# Mutating a minibinder against a Mesorhizobium carboxypeptidase

The target is a carboxypeptidase from an unclassified Mesorhizobium, or possibly one domain of it.

Target sequence: MNLDFGCTRLILAKCFAEGLLRNQAAYVLATTWHESGHTMRPVREMGGETYLRSKTYYPYVGMGFVQLTWKRNYEFASKKLGVDFVANPRLLLDPEHAGNIIVRGMEQGWFTGKKLADYITLQASNFEGARRIINGTDRAALIAGYAAQYDADLKAIGYGS

Starting binder sequence: MDERDDEATEREQRAFYKSFVRQLKRANNLSDEAAIELLEDALRHSDKPRGRRQLRALIEILR

A model of the two together, with the target as the first chain:
Amino acid sequence: MNLDFGCTRLILAKCFAEGLLRNQAAYVLATTWHESGHTMRPVREMGGETYLRSKTYYPYVGMGFVQLTWKRNYEFASKKLGVDFVANPRLLLDPEHAGNIIVRGMEQGWFTGKKLADYITLQASNFEGARRIINGTDRAALIAGYAAQYDADLKAIGYGS
Amino acid sequence: MDERDDEATEREQRAFYKSFVRQLKRANNLSDEAAIELLEDALRHSDKPRGRRQLRALIEILR
Repeated sequence: MNLDFGCTRLILAKCFAEGLLRNQAAYVLATTWHESGHTMRPVREMGGETYLRSKTYYPYVGMGFVQLTWKRNYEFASKKLGVDFVANPRLLLDPEHAGNIIVRGMEQGWFTGKKLADYITLQASNFEGARRIINGTDRAALIAGYAAQYDADLKAIGYGS
Repeated sequence: MDERDDEATEREQRAFYKSFVRQLKRANNLSDEAAIELLEDALRHSDKPRGRRQLRALIEILR
């Protein structure tokens, strides 16, 4: 994986702020890689306006690193960060907000109640199980593979030394 | 701990922080001042001693 690509270093700075372990930070990056469509930048959900307008969650489409979707989730993130994302959805594309949402949200269980520490500790890297932090188990093995690569790359550059 | 090992560790850590800051700035088109502001915001929201030390080390590179 390329640790110099997109917002990777910005996300890692927020991982430092939350005291994440190397393997926990690796899983945050792996989730970002998958959910951002391999851009490592905050993105709006892919699709034309006809497609998106047909969705029951419209206009609260997937946004940012984590693809935050649904009005209730916009309201939750707004309350946590003190920023009105319901009124200003484009603020979810600000890398600072997108980074705070994915890092704090995965650490604190904002999305499903499951947290990084439930799966990923000093003793164990249950990357496959960690998919439940964001949603169900779709793509769990794929993202676990990304996380294993990121964990090795972070070790090689000296993260957590 | 051997003093030689401590010095090598400090040199490796500083090299890590220098590379980190360079890449943070380049990938996000940040001036030194904007990078400092980003890192200081992260520091203000951190209560983790190790994370705070890392963030301070990054800021020091930029000053």

Every structure and every change in binding described here is a computer prediction, not a laboratory measurement.

## 1. Positions 20 and 27

The first variant mutates the binder's phenylalanine 20 to glutamine and alanine 27 to serine, both in helix 1. It is a far poorer predicted binder than the starting design, which is kept. Phe20 normally rests against the target's Arg9, Leu12 and Phe16, while the backbone of Ala27 hydrogen-bonds to the target's Arg41. The variant has no reliable placement on the target. Polar glutamine seems ill suited to that largely hydrophobic patch, but this pair alone cannot separate the mutations.

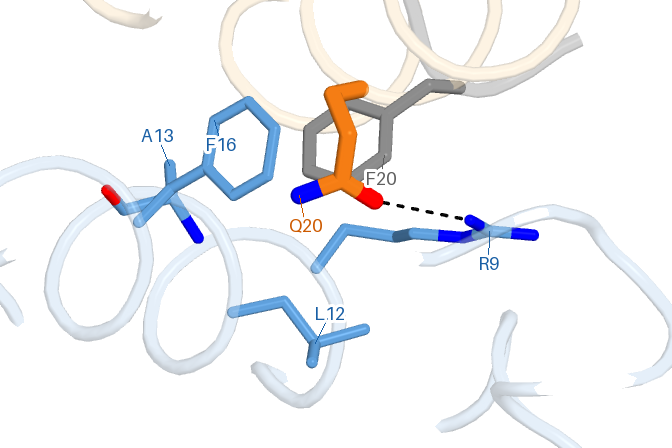
Phenylalanine 20 to glutamine beside the target's Arg9, Leu12, Ala13 and Phe16, with the old side chain gray, the new one orange and target residues blue. Each close-up shows one of several predicted models, with close polar atoms joined by dashes; the text counts only contacts that most of the models share.

## 2. Position 27

Mutating alanine 27 to serine alone is strongly favored by the calculation, and this becomes the best design so far. The backbone hydrogen bond to the target's Arg41 persists, so the contacts do not explain the gain, although a small hydroxyl group may suit these polar surroundings. The result points to glutamine 20 as the problem in variant 1.

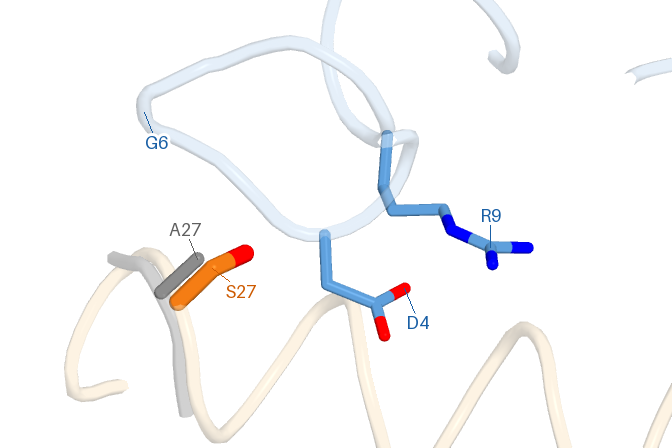
Alanine 27 to serine, with the target's Asp4, Gly6 and Arg9.

## 3. Positions 12 and 54

Changing glutamate 12 to arginine in helix 1 and glutamine 54 to tyrosine in helix 3 is expected to hurt badly, so variant 2 stands. Position 12 has no consistent target contact with either side chain, and Tyr54 touches the target's Phe16 just as glutamine does. The charge reversal or the bulkier ring could be responsible; the contacts do not say which.

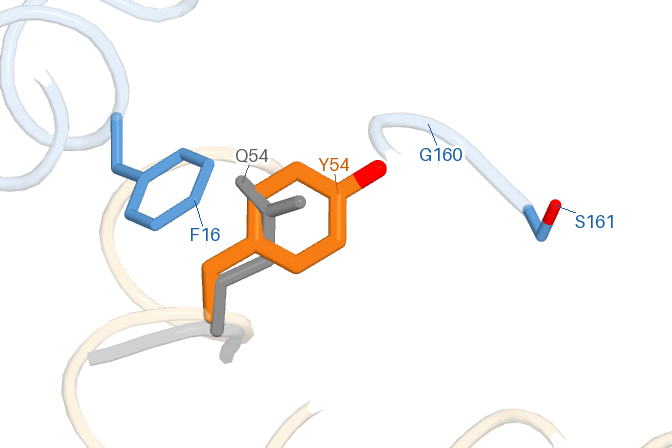
Glutamine 54 to tyrosine, with the target's Phe16, Gly160 and Ser161.

## 4. Positions 45 and 55

With histidine 45 to glutamine in helix 2 and leucine 55 to methionine in helix 3, predicted binding is essentially unchanged, and neither mutation is kept. His45 only grazes the target's Glu18, whereas Gln45 meets Asn100 and hydrogen-bonds to Arg104. Met55 preserves leucine's contacts with the target's Phe16 and Ala17.

Elsewhere, the binder's Asp41 and Lys48 gain salt bridges to the target's Lys14 and Glu18, but losses include Ser27's bond to the target's Arg41 and Gln54's contact with its Phe16. The gains and losses may cancel.

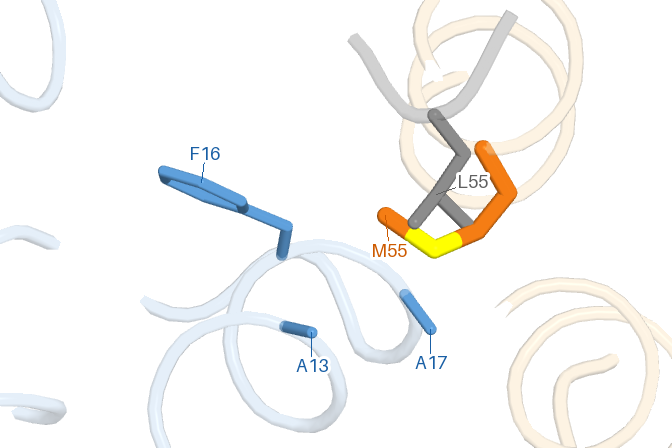
Leucine 55 to methionine, with the target's Ala13, Phe16 and Ala17.

## 5. Position 48

Lysine 48 to methionine, in the loop between helices 2 and 3, gives a much poorer predicted binder and is dropped. Both side chains lie against the target's Glu18 and Gly19, and the binder's Asp41 even gains a salt bridge to the target's Lys14. Methionine has a similar reach to lysine but no charge, which suggests that a positive charge near the acidic Glu18 matters.

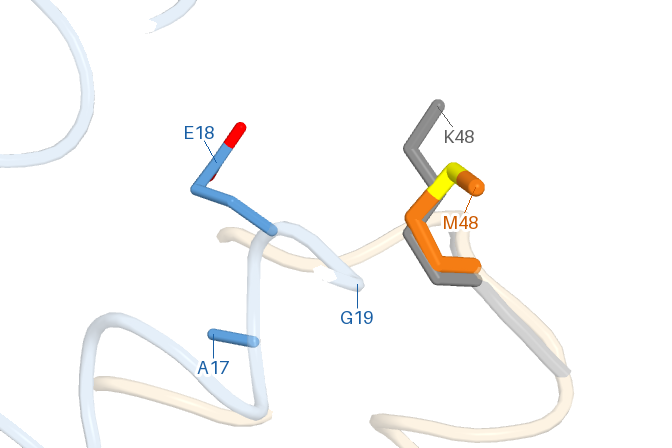
Lysine 48 to methionine, with the target's Ala17, Glu18 and Gly19.

## 6. Positions 48 and 58

The calculation disfavors lysine 48 to glutamine combined with leucine 58 to methionine, leaving variant 2 in place. Gln48 still meets the target's Glu18 and Gly19, and Met58, in helix 3, still meets its Phe16. The Asp41 salt bridge reappears, but the binder's Ser27 loses its bond to the target's Arg41, and Leu55 loses contact with the target's Phe16. Removing the charge at 48 may again be costly, though Met58 could contribute.

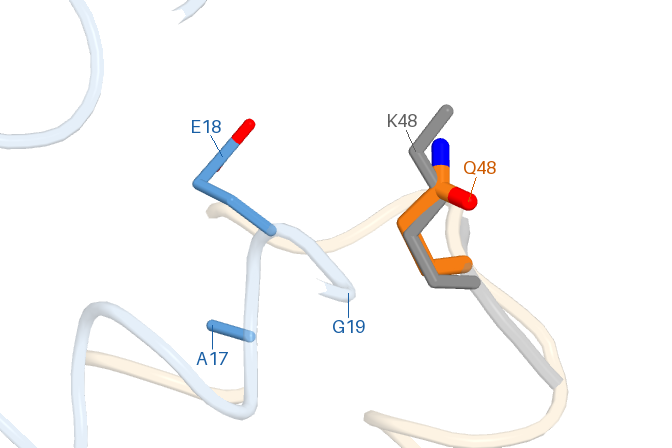
Lysine 48 to glutamine, with the target's Ala17, Glu18 and Gly19.

## 7. Positions 23 and 41

Mutating glutamine 23 to alanine in helix 1 and aspartate 41 to asparagine in helix 2 is expected to help, and both mutations join Ser27 in the best design so far. Asp41 sits close to the like charge of the target's Glu96; neutral Asn41 hydrogen-bonds to it instead. Ala23 keeps glutamine's contact with the target's Arg9 but not with Asp4, and the binder's Leu38 loses touch with Glu96. Trading repulsion for a hydrogen bond is a plausible source of the gain, although helix-friendly alanine may share the credit.

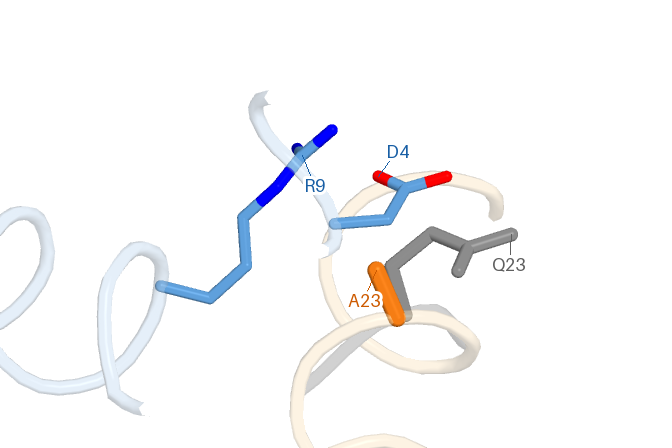
Glutamine 23 to alanine, with the target's Asp4 and Arg9.

## 8. Positions 46 and 55

Serine 46 to glycine with leucine 55 to phenylalanine is heavily disfavored by the calculation, and variant 7 is retained. The binder's loop residue Ser46 touches the target's Ala17 and hydrogen-bonds to its backbone, while Leu55 fits against the target's Ala13, Phe16 and Ala17. After the mutations, the binding arrangement becomes uncertain. Glycine may loosen the loop, phenylalanine may crowd the space leucine fills, or both.

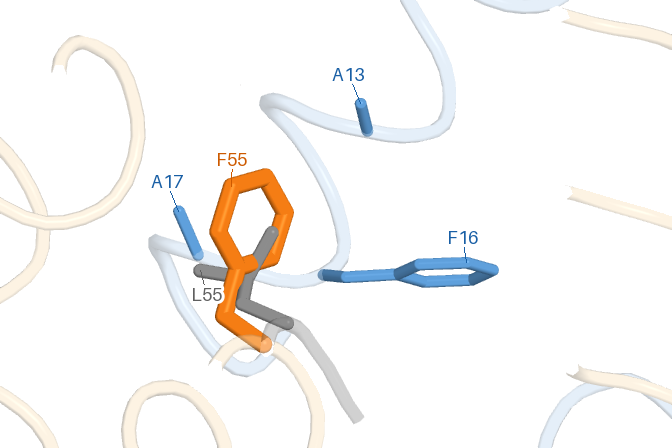
Leucine 55 to phenylalanine, with the target's Ala13, Phe16 and Ala17.

## 9. Positions 23 and 24

The next variant changes alanine 23 to serine and leucine 24 to alanine. Predicted binding falls sharply, so both are discarded. These helix 1 neighbors ordinarily touch the target's Arg9, with Leu24 also reaching its Leu10, but the variant cannot be placed with confidence. Shortening leucine probably removes useful hydrophobic packing, and serine may also weaken the helix.

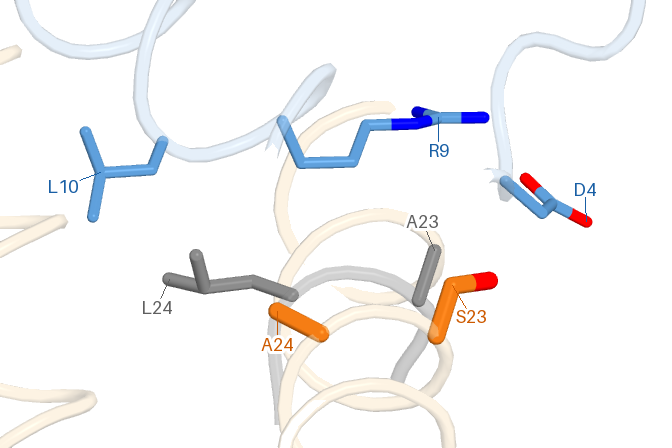
Alanine 23 to serine and leucine 24 to alanine, overlaid on the earlier design's pose, with the target's Asp4, Arg9 and Leu10.

## 10. Positions 20 and 46

Phenylalanine 20 to tryptophan and serine 46 to threonine together make a far poorer predicted binder, and variant 7 remains the best design so far. No dependable complex emerges, although both mutations look conservative. Tryptophan may be too large for phenylalanine's place by the target's Arg9, Leu12 and Phe16, or threonine's extra methyl group may disturb the hydrogen bond to the target's Ala17.

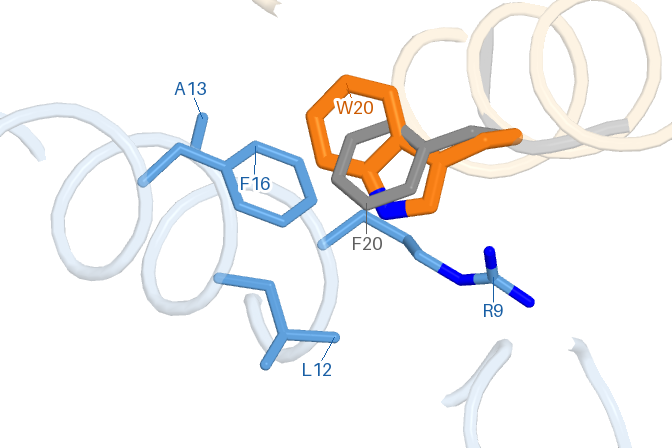
Phenylalanine 20 to tryptophan, overlaid on the earlier design's pose, with the target's Arg9, Leu12, Ala13 and Phe16.

## 11. Position 20

On its own, phenylalanine 20 to methionine is expected to hurt severely, and it is not kept. The packing against the target's Arg9, Leu12 and Phe16 gives way to an uncertain pose. Because methionine is also hydrophobic, this single mutation suggests that the patch needs the shape of a flat, rigid ring as well as a nonpolar surface.

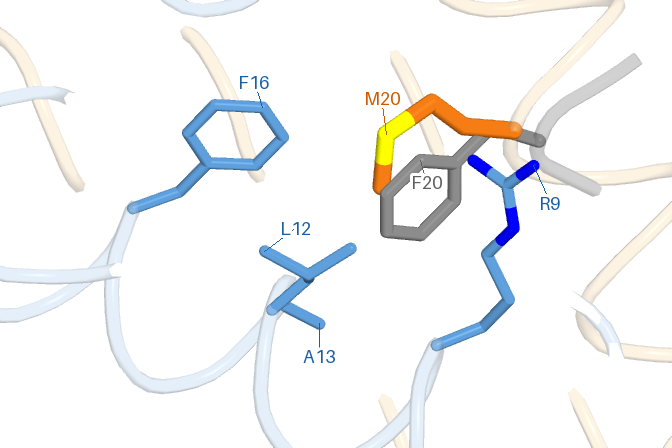
Phenylalanine 20 to methionine, with the target's Arg9, Leu12, Ala13 and Phe16.

## 12. Positions 20 and 24

The calculation strongly disfavors phenylalanine 20 to serine paired with leucine 24 to threonine, so variant 7 carries on. The original side chains, a helical turn apart, cover the target's Arg9, Leu10, Leu12 and Phe16 between them. Their smaller, polar replacements yield no trustworthy pose, probably because much of that hydrophobic cover is gone.

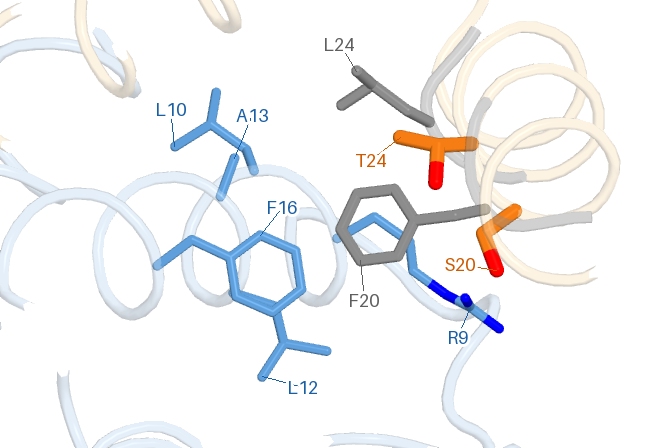
Phenylalanine 20 to serine and leucine 24 to threonine, overlaid on the earlier design's pose, with the target's Arg9, Leu10, Leu12, Ala13 and Phe16.

## 13. Positions 42 and 54

Alanine 42 to isoleucine and glutamine 54 to histidine produce a better predicted binder, and both are carried into the new best design so far. In helix 2, Ala42 only brushes the target's Ala17, whereas Ile42 settles against its Ala13 and Lys14. His54 maintains the contact with the target's Phe16, and the binder's Phe20 now also reaches the target's Ala13. Isoleucine plausibly fills spare room at the interface, but its effect cannot be separated from histidine's.

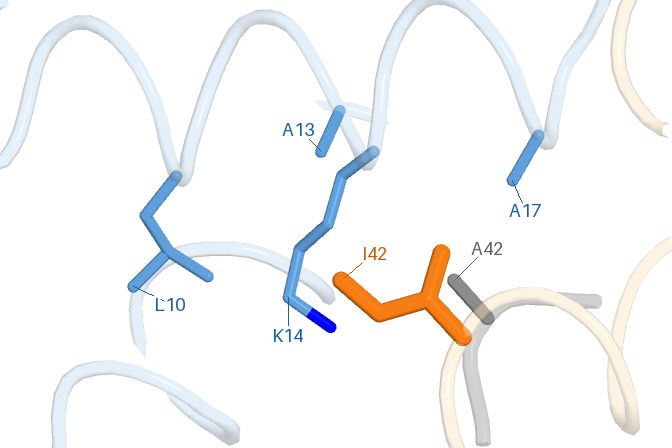
Alanine 42 to isoleucine, with the target's Leu10, Ala13, Lys14 and Ala17.

## 14. Positions 1 and 12

Mutating methionine 1 to serine and glutamate 12 to arginine is expected to hurt greatly, so variant 13 stays. Neither position has a lasting target contact, before or after. The binder's Lys48 gains salt bridges to the target's Glu18 and Glu107, but helix 1 loses contacts: Ala23 with the target's Asp4, Leu24 with its Leu10, and Ser27's hydrogen bond to the backbone of its Gly6. Arginine 12 also appears in variant 3, making it a suspect, though any effect would seem indirect.

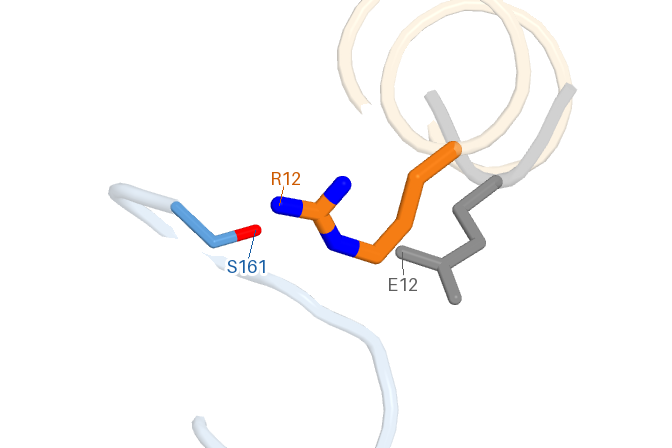
Glutamate 12 to arginine, with the target's Ser161.

## 15. Positions 17 and 28

Tyrosine 17 to phenylalanine with asparagine 28 to glutamate, both in helix 1, is a much poorer predicted binder and is set aside. Position 17 has no regular target contact in either form. Asn28 lightly touches the target's Gly6, Cys7 and Arg41, while Glu28 skims Gly6, Cys7 and Leu10. The binder's Lys48 gains the same salt bridges as in variant 14, and Ser27 meets the target's Asp4, but the same helix 1 contacts disappear. The new bridges apparently cannot compensate for that shift.

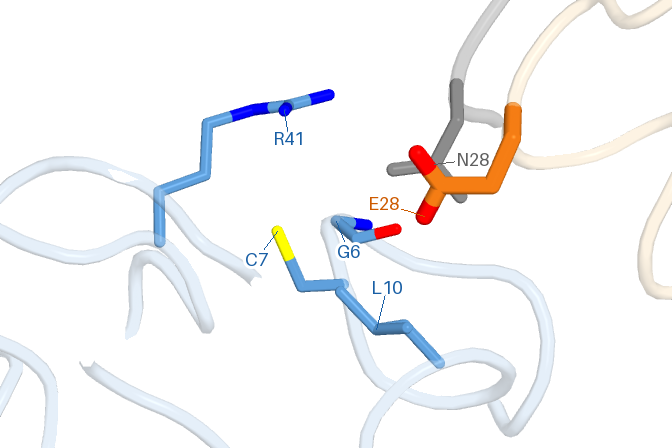
Asparagine 28 to glutamate, with the target's Gly6, Cys7, Leu10 and Arg41.

## 16. Position 29

Asparagine 29 to glycine is disfavored by the calculation, leaving the best design so far unchanged. This position, in the loop after helix 1, makes no persistent target contact with either residue, yet the binder's Leu55 loses touch with the target's Phe16. A more flexible loop might alter how the helices sit, but the contacts offer no direct explanation.

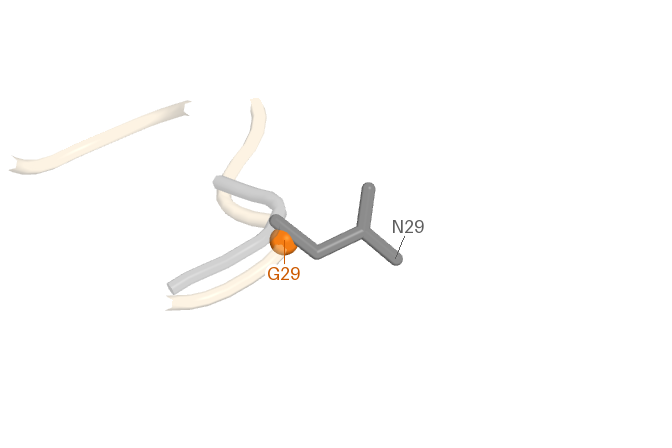
Asparagine 29 to glycine, with no target residue close enough to be drawn.

## 17. Positions 28 and 58

Combining asparagine 28 to glutamate with leucine 58 to methionine is expected to hurt substantially, and neither is adopted. Met58 retains the contact with the target's Phe16, and Glu28 again trades a faint contact with the target's Arg41 for one with Leu10. The binder's Lys48 bridges to the target's Glu107, while Ala23, Leu24 and Ser27 shift as in variant 15. The repeat casts suspicion on Glu28, although variant 14 shows similar losses without it.

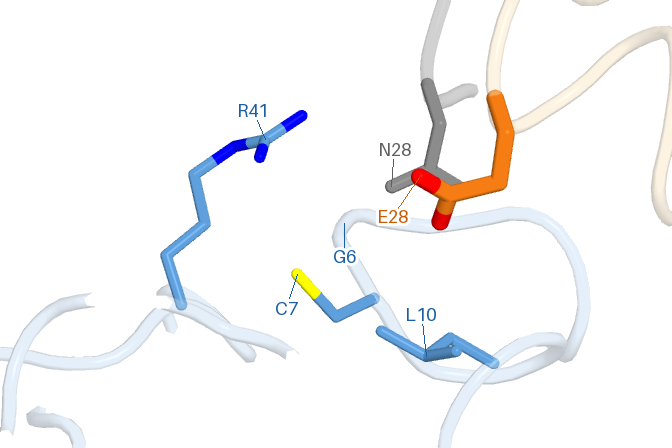
Asparagine 28 to glutamate, with the target's Gly6, Cys7, Leu10 and Arg41.

## 18. Positions 13 and 39

With glutamine 13 to glutamate in helix 1 and leucine 39 to alanine in helix 2, predicted binding is far weaker, so variant 13 is kept. Gln13 hydrogen-bonds to the backbone of the target's Ser161, and Leu39 has only marginal contact with the target's Ala13. The variant finds no convincing position. Glutamate lacks glutamine's hydrogen-bond donor and brings negative charge near the end of the target chain, while shortening Leu39 might weaken the binder's own core.

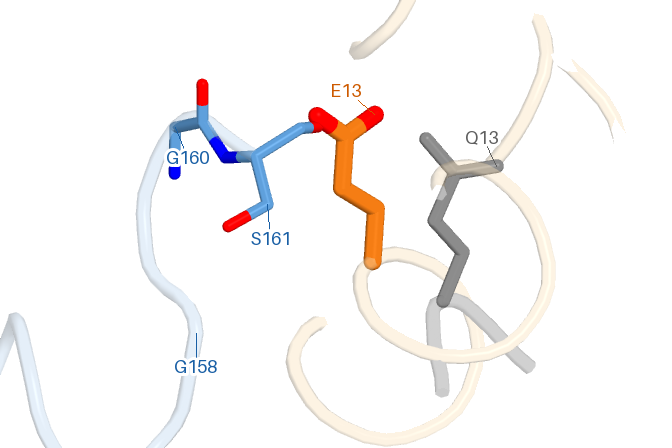
Glutamine 13 to glutamate, overlaid on the earlier design's pose, with the target's Gly158, Gly160 and Ser161.

## What this target wants from a binder

The best design overall is variant 13, a far better predicted binder than the start, with a confidently modelled interface. It carries glutamine 23 to alanine, alanine 27 to serine, aspartate 41 to asparagine, alanine 42 to isoleucine and glutamine 54 to histidine.

Final binder sequence: MDERDDEATEREQRAFYKSFVRALKRSNNLSDEAAIELLENILRHSDKPRGRRHLRALIEILR

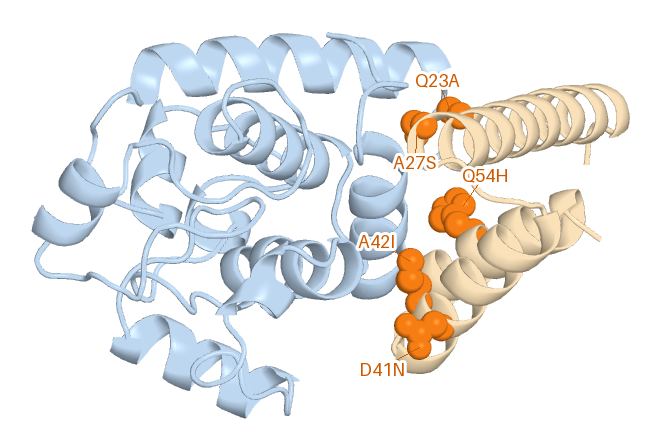
The whole final complex, with the target pale blue, the binder pale orange and the side chains that differ from the start as orange spheres.

The predictions favor well-fitted hydrophobic side chains over the target helix running from Arg9 to Ala17. The binder's Phe20 is central, as every variant replacing it fares badly. The binder's Leu24 and Leu38 cover the target's Leu10, and Ile42 meets its Ala13 and Lys14. The binder's Phe16, His54, Leu55 and Leu58 gather around the target's Phe16, with the first also reaching Ile157 through Tyr159.

Around this center, the predictions favor a small side chain at binder position 23 and polar groups matched to the target: Ser27 by the Gly6 backbone, neutral Asn41 by Glu96, Ser46 by the Ala17 backbone, Gln13 by the Ser161 backbone and positive Lys48 by Glu18. Of the retained mutations, only serine 27 is shown to improve predicted binding on its own.

The calculations argue most directly against replacing the binder's Phe20, neutralizing Lys48 or putting glycine at 29. Paired mutations also suggest avoiding a smaller residue at 24, any change at 46, arginine at 12, glutamate at 13 or 28, and negative charge facing the target's Glu96. Extra salt bridges are not enough to make a better predicted binder when contacts elsewhere are lost.